The nanobody covered a run of beta strands on its target, together with the start of an adjoining helix, nearby loops and the C-terminal tail. The target was the cytotoxic translational repressor of a toxin-antitoxin stability system from Methanomicrobiales, possibly a single domain of it. All structures and shifts in binding described here came from computation, not experiment.

Target sequence: MPYTVIWTEKALKNLKKLPRETAARIVAAVERTRANPLDHLHPLRGSPYFKLRVGNYRVILDLRKKAMIVYVIKVGKRENVYDRI

Starting nanobody (VHH): QVQLVESGGGLVQPGGSLRLSCAASGFTISDFSMYWVRQAPGKGPEWLSHMSSDGRTTKYTDSVKGRFTISRDNAKNTLYLQMNSLKPDDTAVYYCVALGNSDRPDHYWGQGTQVTVSS

Residues are numbered sequentially along each chain, not by an antibody scheme. Every change was made to the nanobody, on the best design so far, which at first was the starting sequence.

With p.Asp103Tyr in place, the target was predicted to be engaged far worse than by the starting design. Asp103, in CDR3, had formed salt bridges with the target's Lys10, Lys74 and Arg84 and packed against Arg84. The tyrosine variant had no reliable pose, probably because a neutral ring could not pair with this cluster of positive charges.

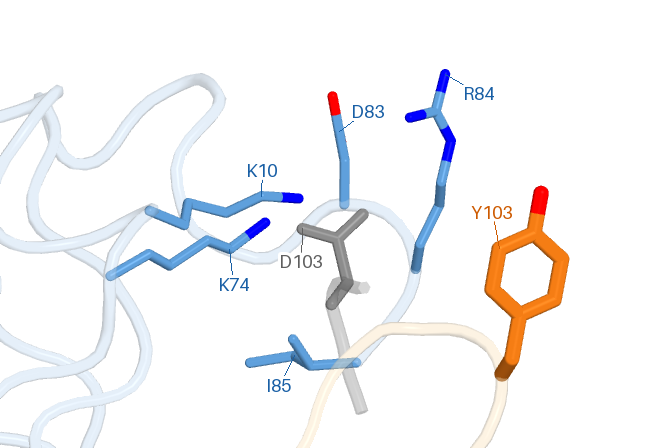
p.Asp103Tyr overlaid on the starting pose near target Lys10, Lys74 and Arg84, with the old side chain gray, the new one orange and target residues blue. Dashes in these pictures mark polar contacts in a single prediction; the discussion ignores those that don't recur across predictions.

Honestly, the p.Asn101Asp mutant looked like a wash in the prediction. In CDR3, Asn101 had rested against the target's Glu9. Aspartate gained a salt bridge to target Lys13 and a hydrogen bond to the backbone of Lys10, but brought its negative charge close to Glu9. Attraction and repulsion may have cancelled, and the change was not kept.

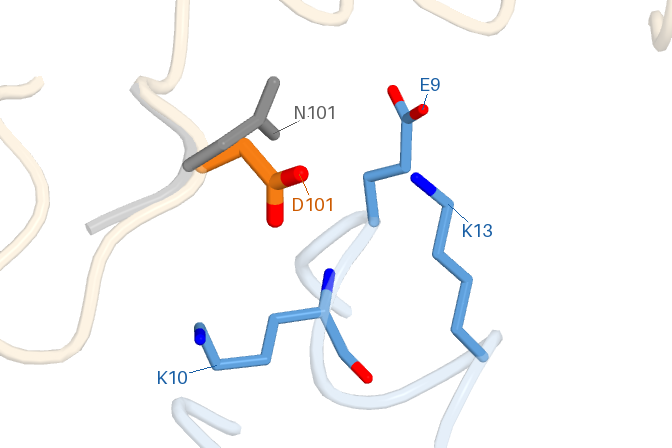
p.Asn101Asp beside target Glu9, Lys10 and Lys13.

Judged against the starting design, p.His107Glu conferred greatly diminished predicted binding. His107 of CDR3 had hydrogen-bonded to the target's Arg64 and lain against both Arg64 and Tyr71. Glutamate might have paired with the arginine, yet no dependable pose emerged. It plausibly suffered from lacking a ring and from bringing an acid near target Asp62.

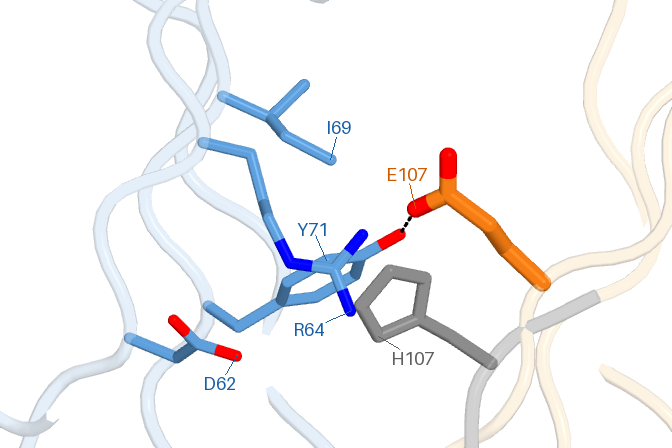
p.His107Glu with target Asp62, Arg64 and Tyr71.

What happened to modelled binding with p.Arg104Met was that it stayed about put. Arg104, in CDR3, had packed against the target's Tyr49 and Ile85 and hydrogen-bonded to the Ile85 backbone. Methionine gave up that bond, but kept the packing and extended it to target Pro48. A long, flexible side chain seemed sufficient even without a charge, though arginine was retained.

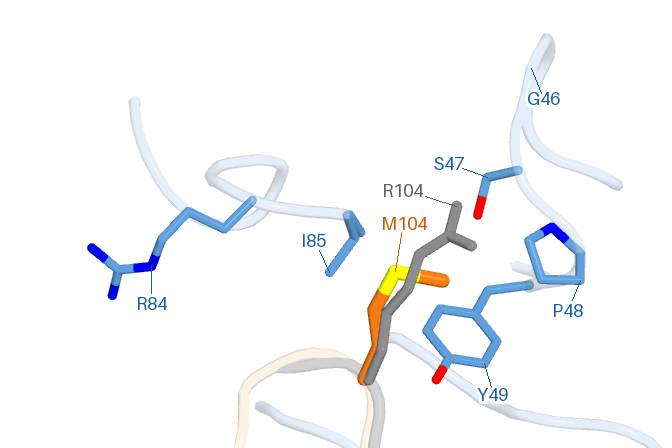
p.Arg104Met near target Pro48, Tyr49 and Ile85.

Following p.Arg104Phe, predicted binding was sharply reduced. Phenylalanine still touched the target's Tyr49 and Ile85, without the backbone hydrogen bond. Next door, the nanobody's Asp103 lost its salt bridge to target Lys74 and its packing on Arg84. Since methionine had managed without the hydrogen bond, the likelier problem was a rigid ring disturbing its neighbor.

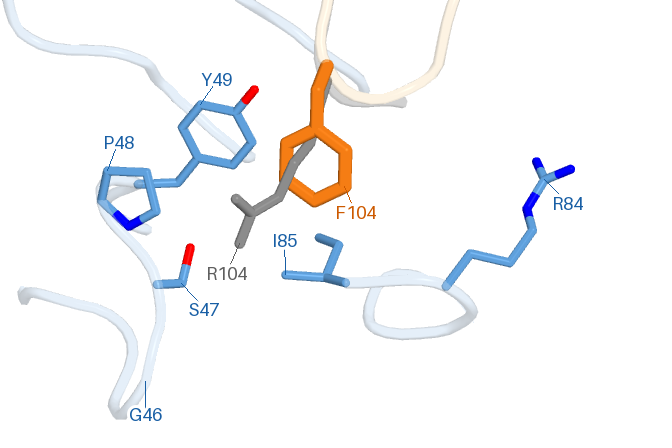
p.Arg104Phe near target Tyr49, Arg84 and Ile85.

For p.Leu99Phe, the computed consequence was that binding worsened greatly. Leu99, near the start of CDR3, had nestled against the target's Thr8 and Tyr71. The variant could not be placed with confidence, which suggested that the space was too tight for an aromatic ring.

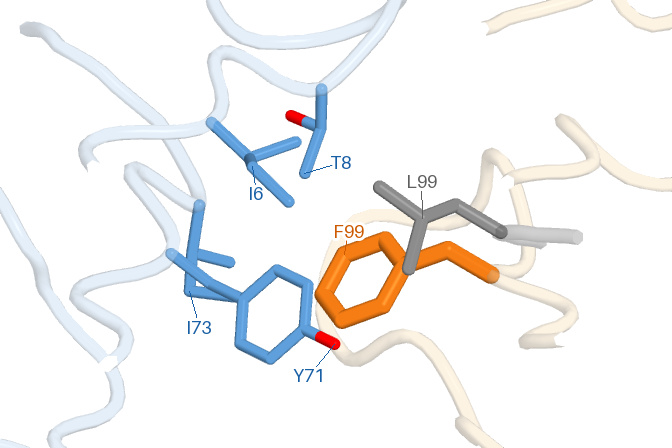
p.Leu99Phe among target Ile6, Thr8, Tyr71 and Ile73.

With p.Ser53Asp in place, the target was expected to be engaged far worse than by the starting design. Ser53 of CDR2 had hydrogen-bonded to the target's Glu9 through both its backbone and its side chain, and the variant found no convincing pose. Replacing a hydroxyl donor with a carboxylate presumably turned a hydrogen bond into repulsion.

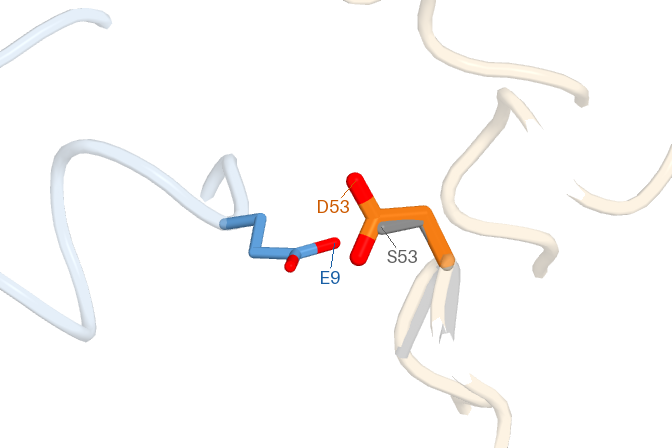
p.Ser53Asp overlaid on the starting pose beside target Glu9.

The p.Tyr35Met mutant looked like a long step backward in the model. Tyr35, in CDR1, had packed on the target's Ile6 and hydrogen-bonded to the backbone of Trp7. No trustworthy pose was obtained with methionine, which could offer a hydrophobic surface but probably could not replace a hydroxyl held out on a ring.

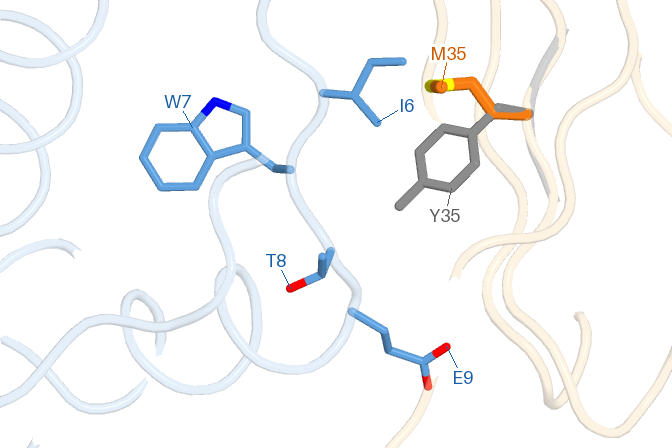
p.Tyr35Met overlaid on the starting pose near target Ile6 and Trp7.

Judged against the starting design, p.Tyr35Asp conferred much weaker predicted binding. Again the pose was uncertain. Aspartate was polar, but likely too short to reach the backbone of target Trp7, and its charge was a poor match for the hydrophobic Ile6.

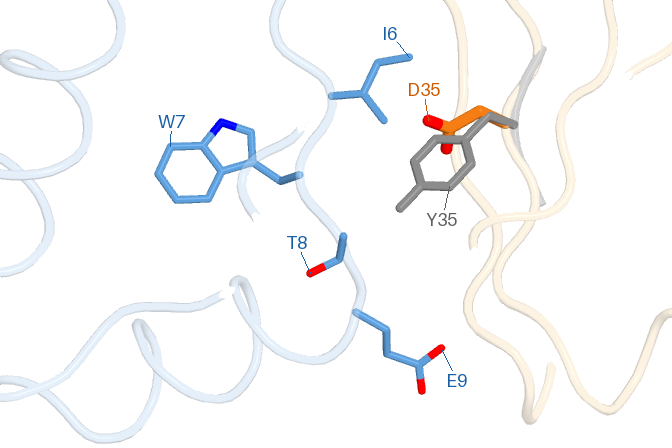
p.Tyr35Asp overlaid on the starting pose near target Ile6, Trp7 and Glu9.

What happened to computed binding with p.Ser33His was that it went down steeply. Ser33 of CDR1 had only grazed the target's Glu9, so lost contacts hardly explained why the variant lacked a reliable pose. The larger histidine may have crowded Glu9, which the nanobody's Ser53 also held.

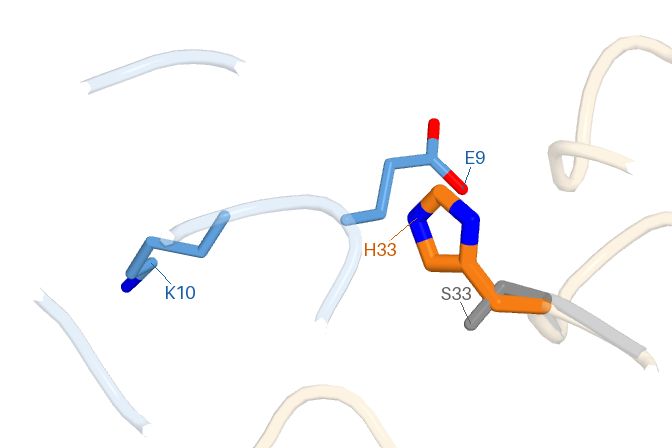
p.Ser33His overlaid on the starting pose beside target Glu9 and Lys10.

Following p.Leu99Ile, predicted binding was enhanced, and this became the best design so far. Isoleucine packed on the target's Thr8 and Tyr71, as leucine had, and the differences lay elsewhere. The nanobody's Ser33 now packed on target Glu9 and its Asn101 backbone hydrogen-bonded to Lys10, while framework Pro45 lost its packing on target Thr4. Branching closer to the backbone may have seated the loop better without the bulk of phenylalanine.

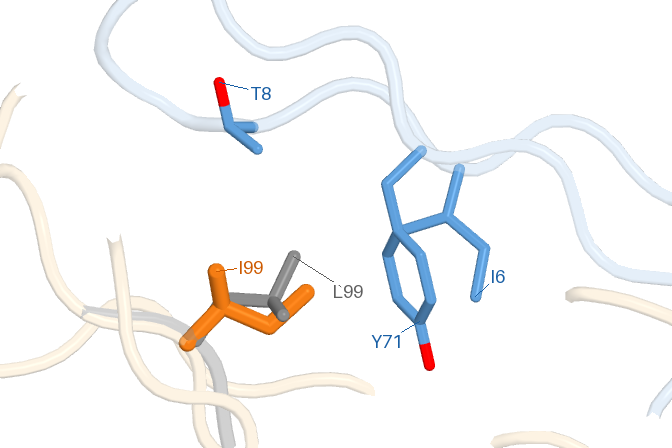
p.Leu99Ile with target Ile6, Thr8 and Tyr71.

For p.Asp103Trp, made on the Ile99 design, the modelled consequence was that binding worsened. Tryptophan lay against the target's Arg84 and Ile85, but the salt bridges to Lys10, Lys74 and Arg84 were gone, and the nanobody's Arg104 no longer packed on Ile85. As with tyrosine, aromatic bulk seemed a poor substitute for charge pairing.

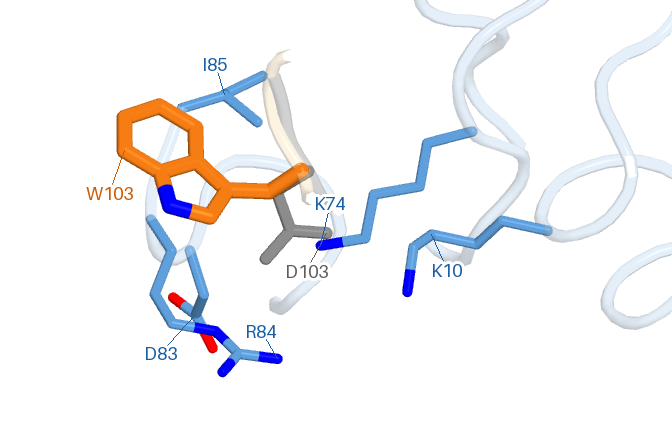
p.Asp103Trp near target Lys10, Lys74, Arg84 and Ile85.

With p.Tyr35Ile in place, the target was predicted to be engaged worse than by the best design so far. Isoleucine scarcely reached target Ile6 and made no hydrogen bond to Trp7. The nanobody's His107 gained a hydrogen bond to target Tyr71, but the Ser33 packing on Glu9, the Asn101 bond to Lys10 and the Asp103 salt bridge to Lys74 all disappeared. Tyr35 apparently helped position the wider interface, which none of its replacements seemed able to do.

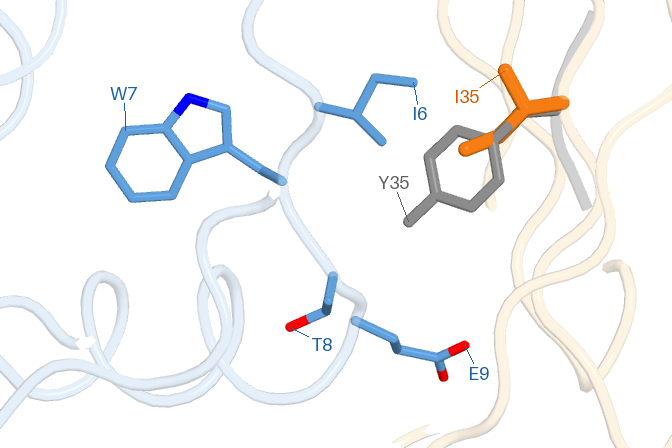
p.Tyr35Ile near target Ile6, Trp7 and Glu9.

Honestly, the p.Pro105Leu mutant looked like a major step backward in the prediction. Pro105 of CDR3 had sat against the target's Ile73. Leucine kept that contact, added packing on Asp62 and Tyr71, and made a backbone hydrogen bond to Tyr49. However, the nanobody's Asn101 lost its bond to target Lys10, and Arg104 came away from Tyr49. Proline's restraint on the loop was probably worth more than the added contacts.

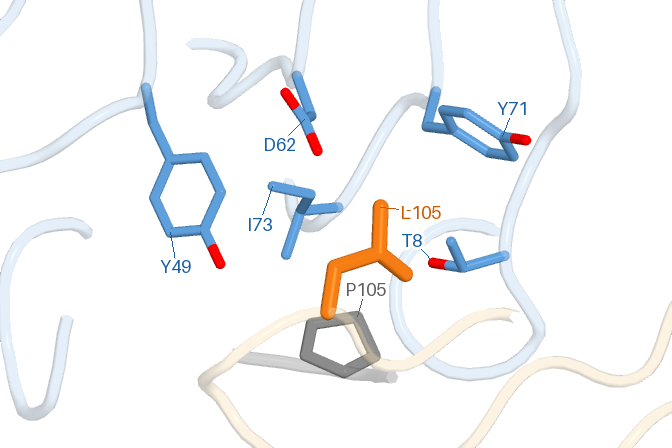
p.Pro105Leu among target Tyr49, Asp62, Tyr71 and Ile73.

Judged against the best design so far, p.Arg104Tyr conferred diminished predicted binding. Tyrosine packed on the target's Tyr49 but lost both the packing and the hydrogen bond with Ile85. The nanobody's Asn101 also let go of target Lys10, and Asp103 lost its salt bridge to Lys74. That bridge had broken with phenylalanine too, reinforcing the idea that rings here unsettled the loop.

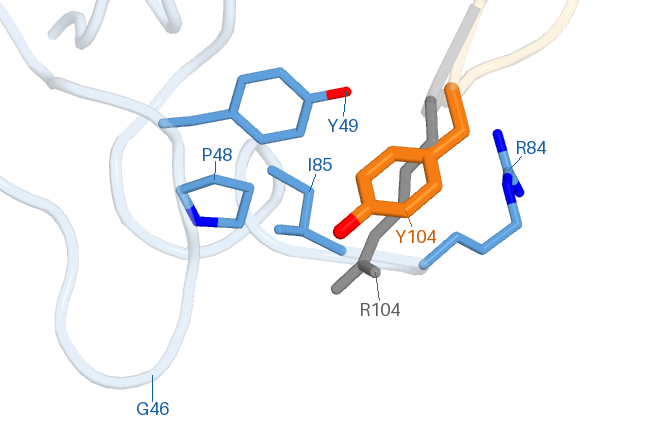
p.Arg104Tyr near target Tyr49, Arg84 and Ile85.

What happened to expected binding with p.Asn101Asp, this time alongside Ile99, was that it stayed roughly put. Asparagine had packed on the target's Glu9 and bonded to Lys10 through its own backbone. Aspartate exchanged these contacts for a salt bridge to Lys13 and a like charge near Glu9. The trade again appeared even, and asparagine stayed.

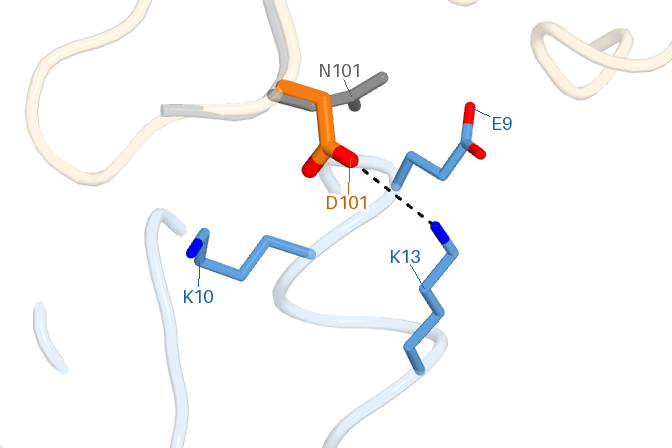
p.Asn101Asp in the Ile99 design, with target Glu9, Lys10 and Lys13.

Following p.His107Tyr, modelled binding was enhanced, and the change was carried forward with Ile99. Histidine had hydrogen-bonded to the target's Arg64 and packed on Tyr71. Tyrosine hydrogen-bonded to Asp62 instead and lay against Asp62, Arg64 and Tyr71, while the nanobody's Asp103 gained packing on target Lys74. A larger ring with a hydroxyl donor seemed to suit this patch, where glutamate had offered neither ring nor donor.

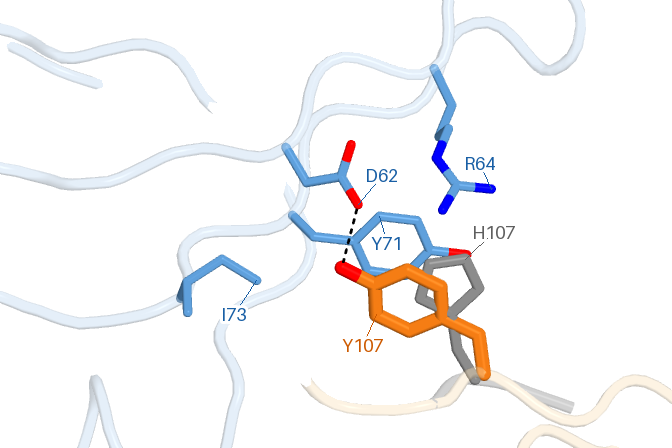
p.His107Tyr with target Asp62, Arg64 and Tyr71.

For p.Pro105Leu, now on the design carrying Ile99 and Tyr107, the predicted consequence was that binding worsened greatly. Where proline had packed on the target's Ile73, leucine this time left the complex without a credible pose. A large loss on both backgrounds supported the view that CDR3 relied on proline for its shape.

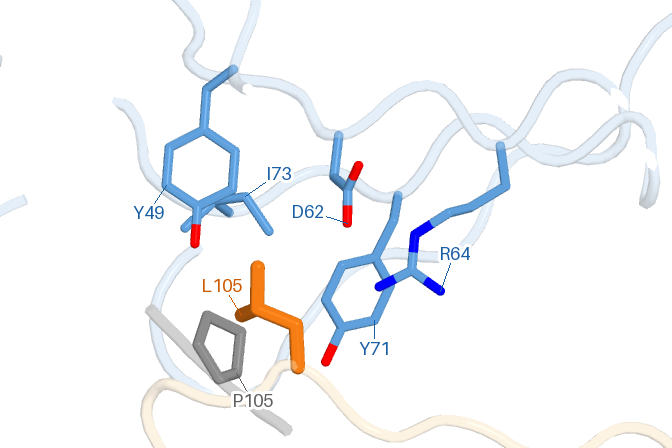
p.Pro105Leu in the Ile99/Tyr107 design, near target Tyr49, Tyr71 and Ile73.

With p.Ser102Thr in place, the target was predicted to be engaged about as well as by the best design so far. Serine and threonine at this CDR3 position both merely brushed the target's Lys10. The extra methyl group apparently had little to gain or disturb, and it was not kept.

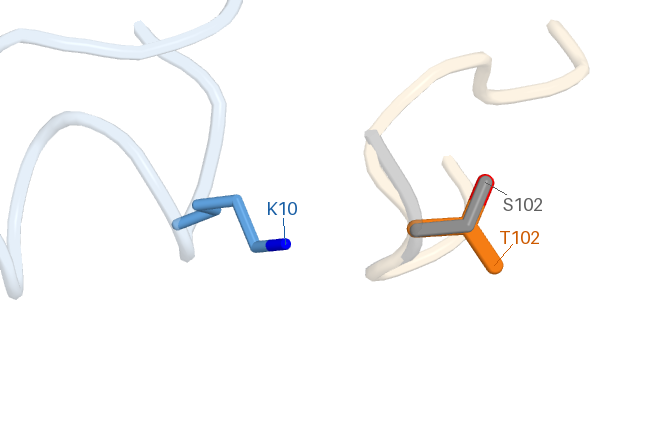
p.Ser102Thr beside target Lys10.

The best design overall was p.Leu99Ile/p.His107Tyr. It was predicted to bind far better than the starting nanobody, and its interface was modelled with confidence.

Final sequence: QVQLVESGGGLVQPGGSLRLSCAASGFTISDFSMYWVRQAPGKGPEWLSHMSSDGRTTKYTDSVKGRFTISRDNAKNTLYLQMNSLKPDDTAVYYCVAIGNSDRPDYYWGQGTQVTVSS

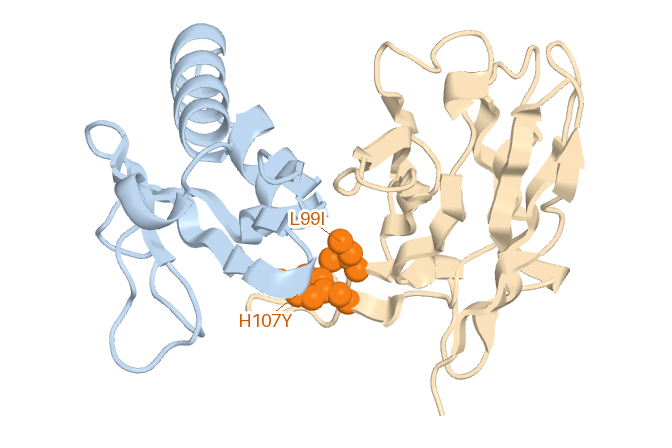
The whole final complex, with the target pale blue, the nanobody pale orange and the side chains of Ile99 and Tyr107 as orange spheres.

Taken together, the predictions favored a binder that met the target's Lys10, Lys74 and Arg84 with an acid, Asp103, and kept a small hydrogen-bond donor, Ser53, at target Glu9. Along the strands they favored Tyr35 against target Ile6 and the Trp7 backbone, a compact branched Ile99 against Thr8 and Tyr71, and Tyr107 across Asp62, Arg64 and Tyr71. Pro105 was preferred over leucine at target Ile73, and position 104 suited a long, flexible arginine or methionine against Tyr49 and Ile85. The framework also made contacts, through Pro45 at target Thr4, Met68 and Ile69 and through Trp109 at Ile69 and Tyr71, though neither position was varied.

The predictions argued against aromatic rings at nanobody positions 33, 99, 103 and 104, against acids at 35, 53 and 107, and against giving up Tyr35 or Pro105. Positions 101 and 102 tolerated the conservative changes tried, without benefit. New contacts at a changed residue were not enough on their own, and the favored changes were those that also preserved the hold of the rest of CDR3 on the target.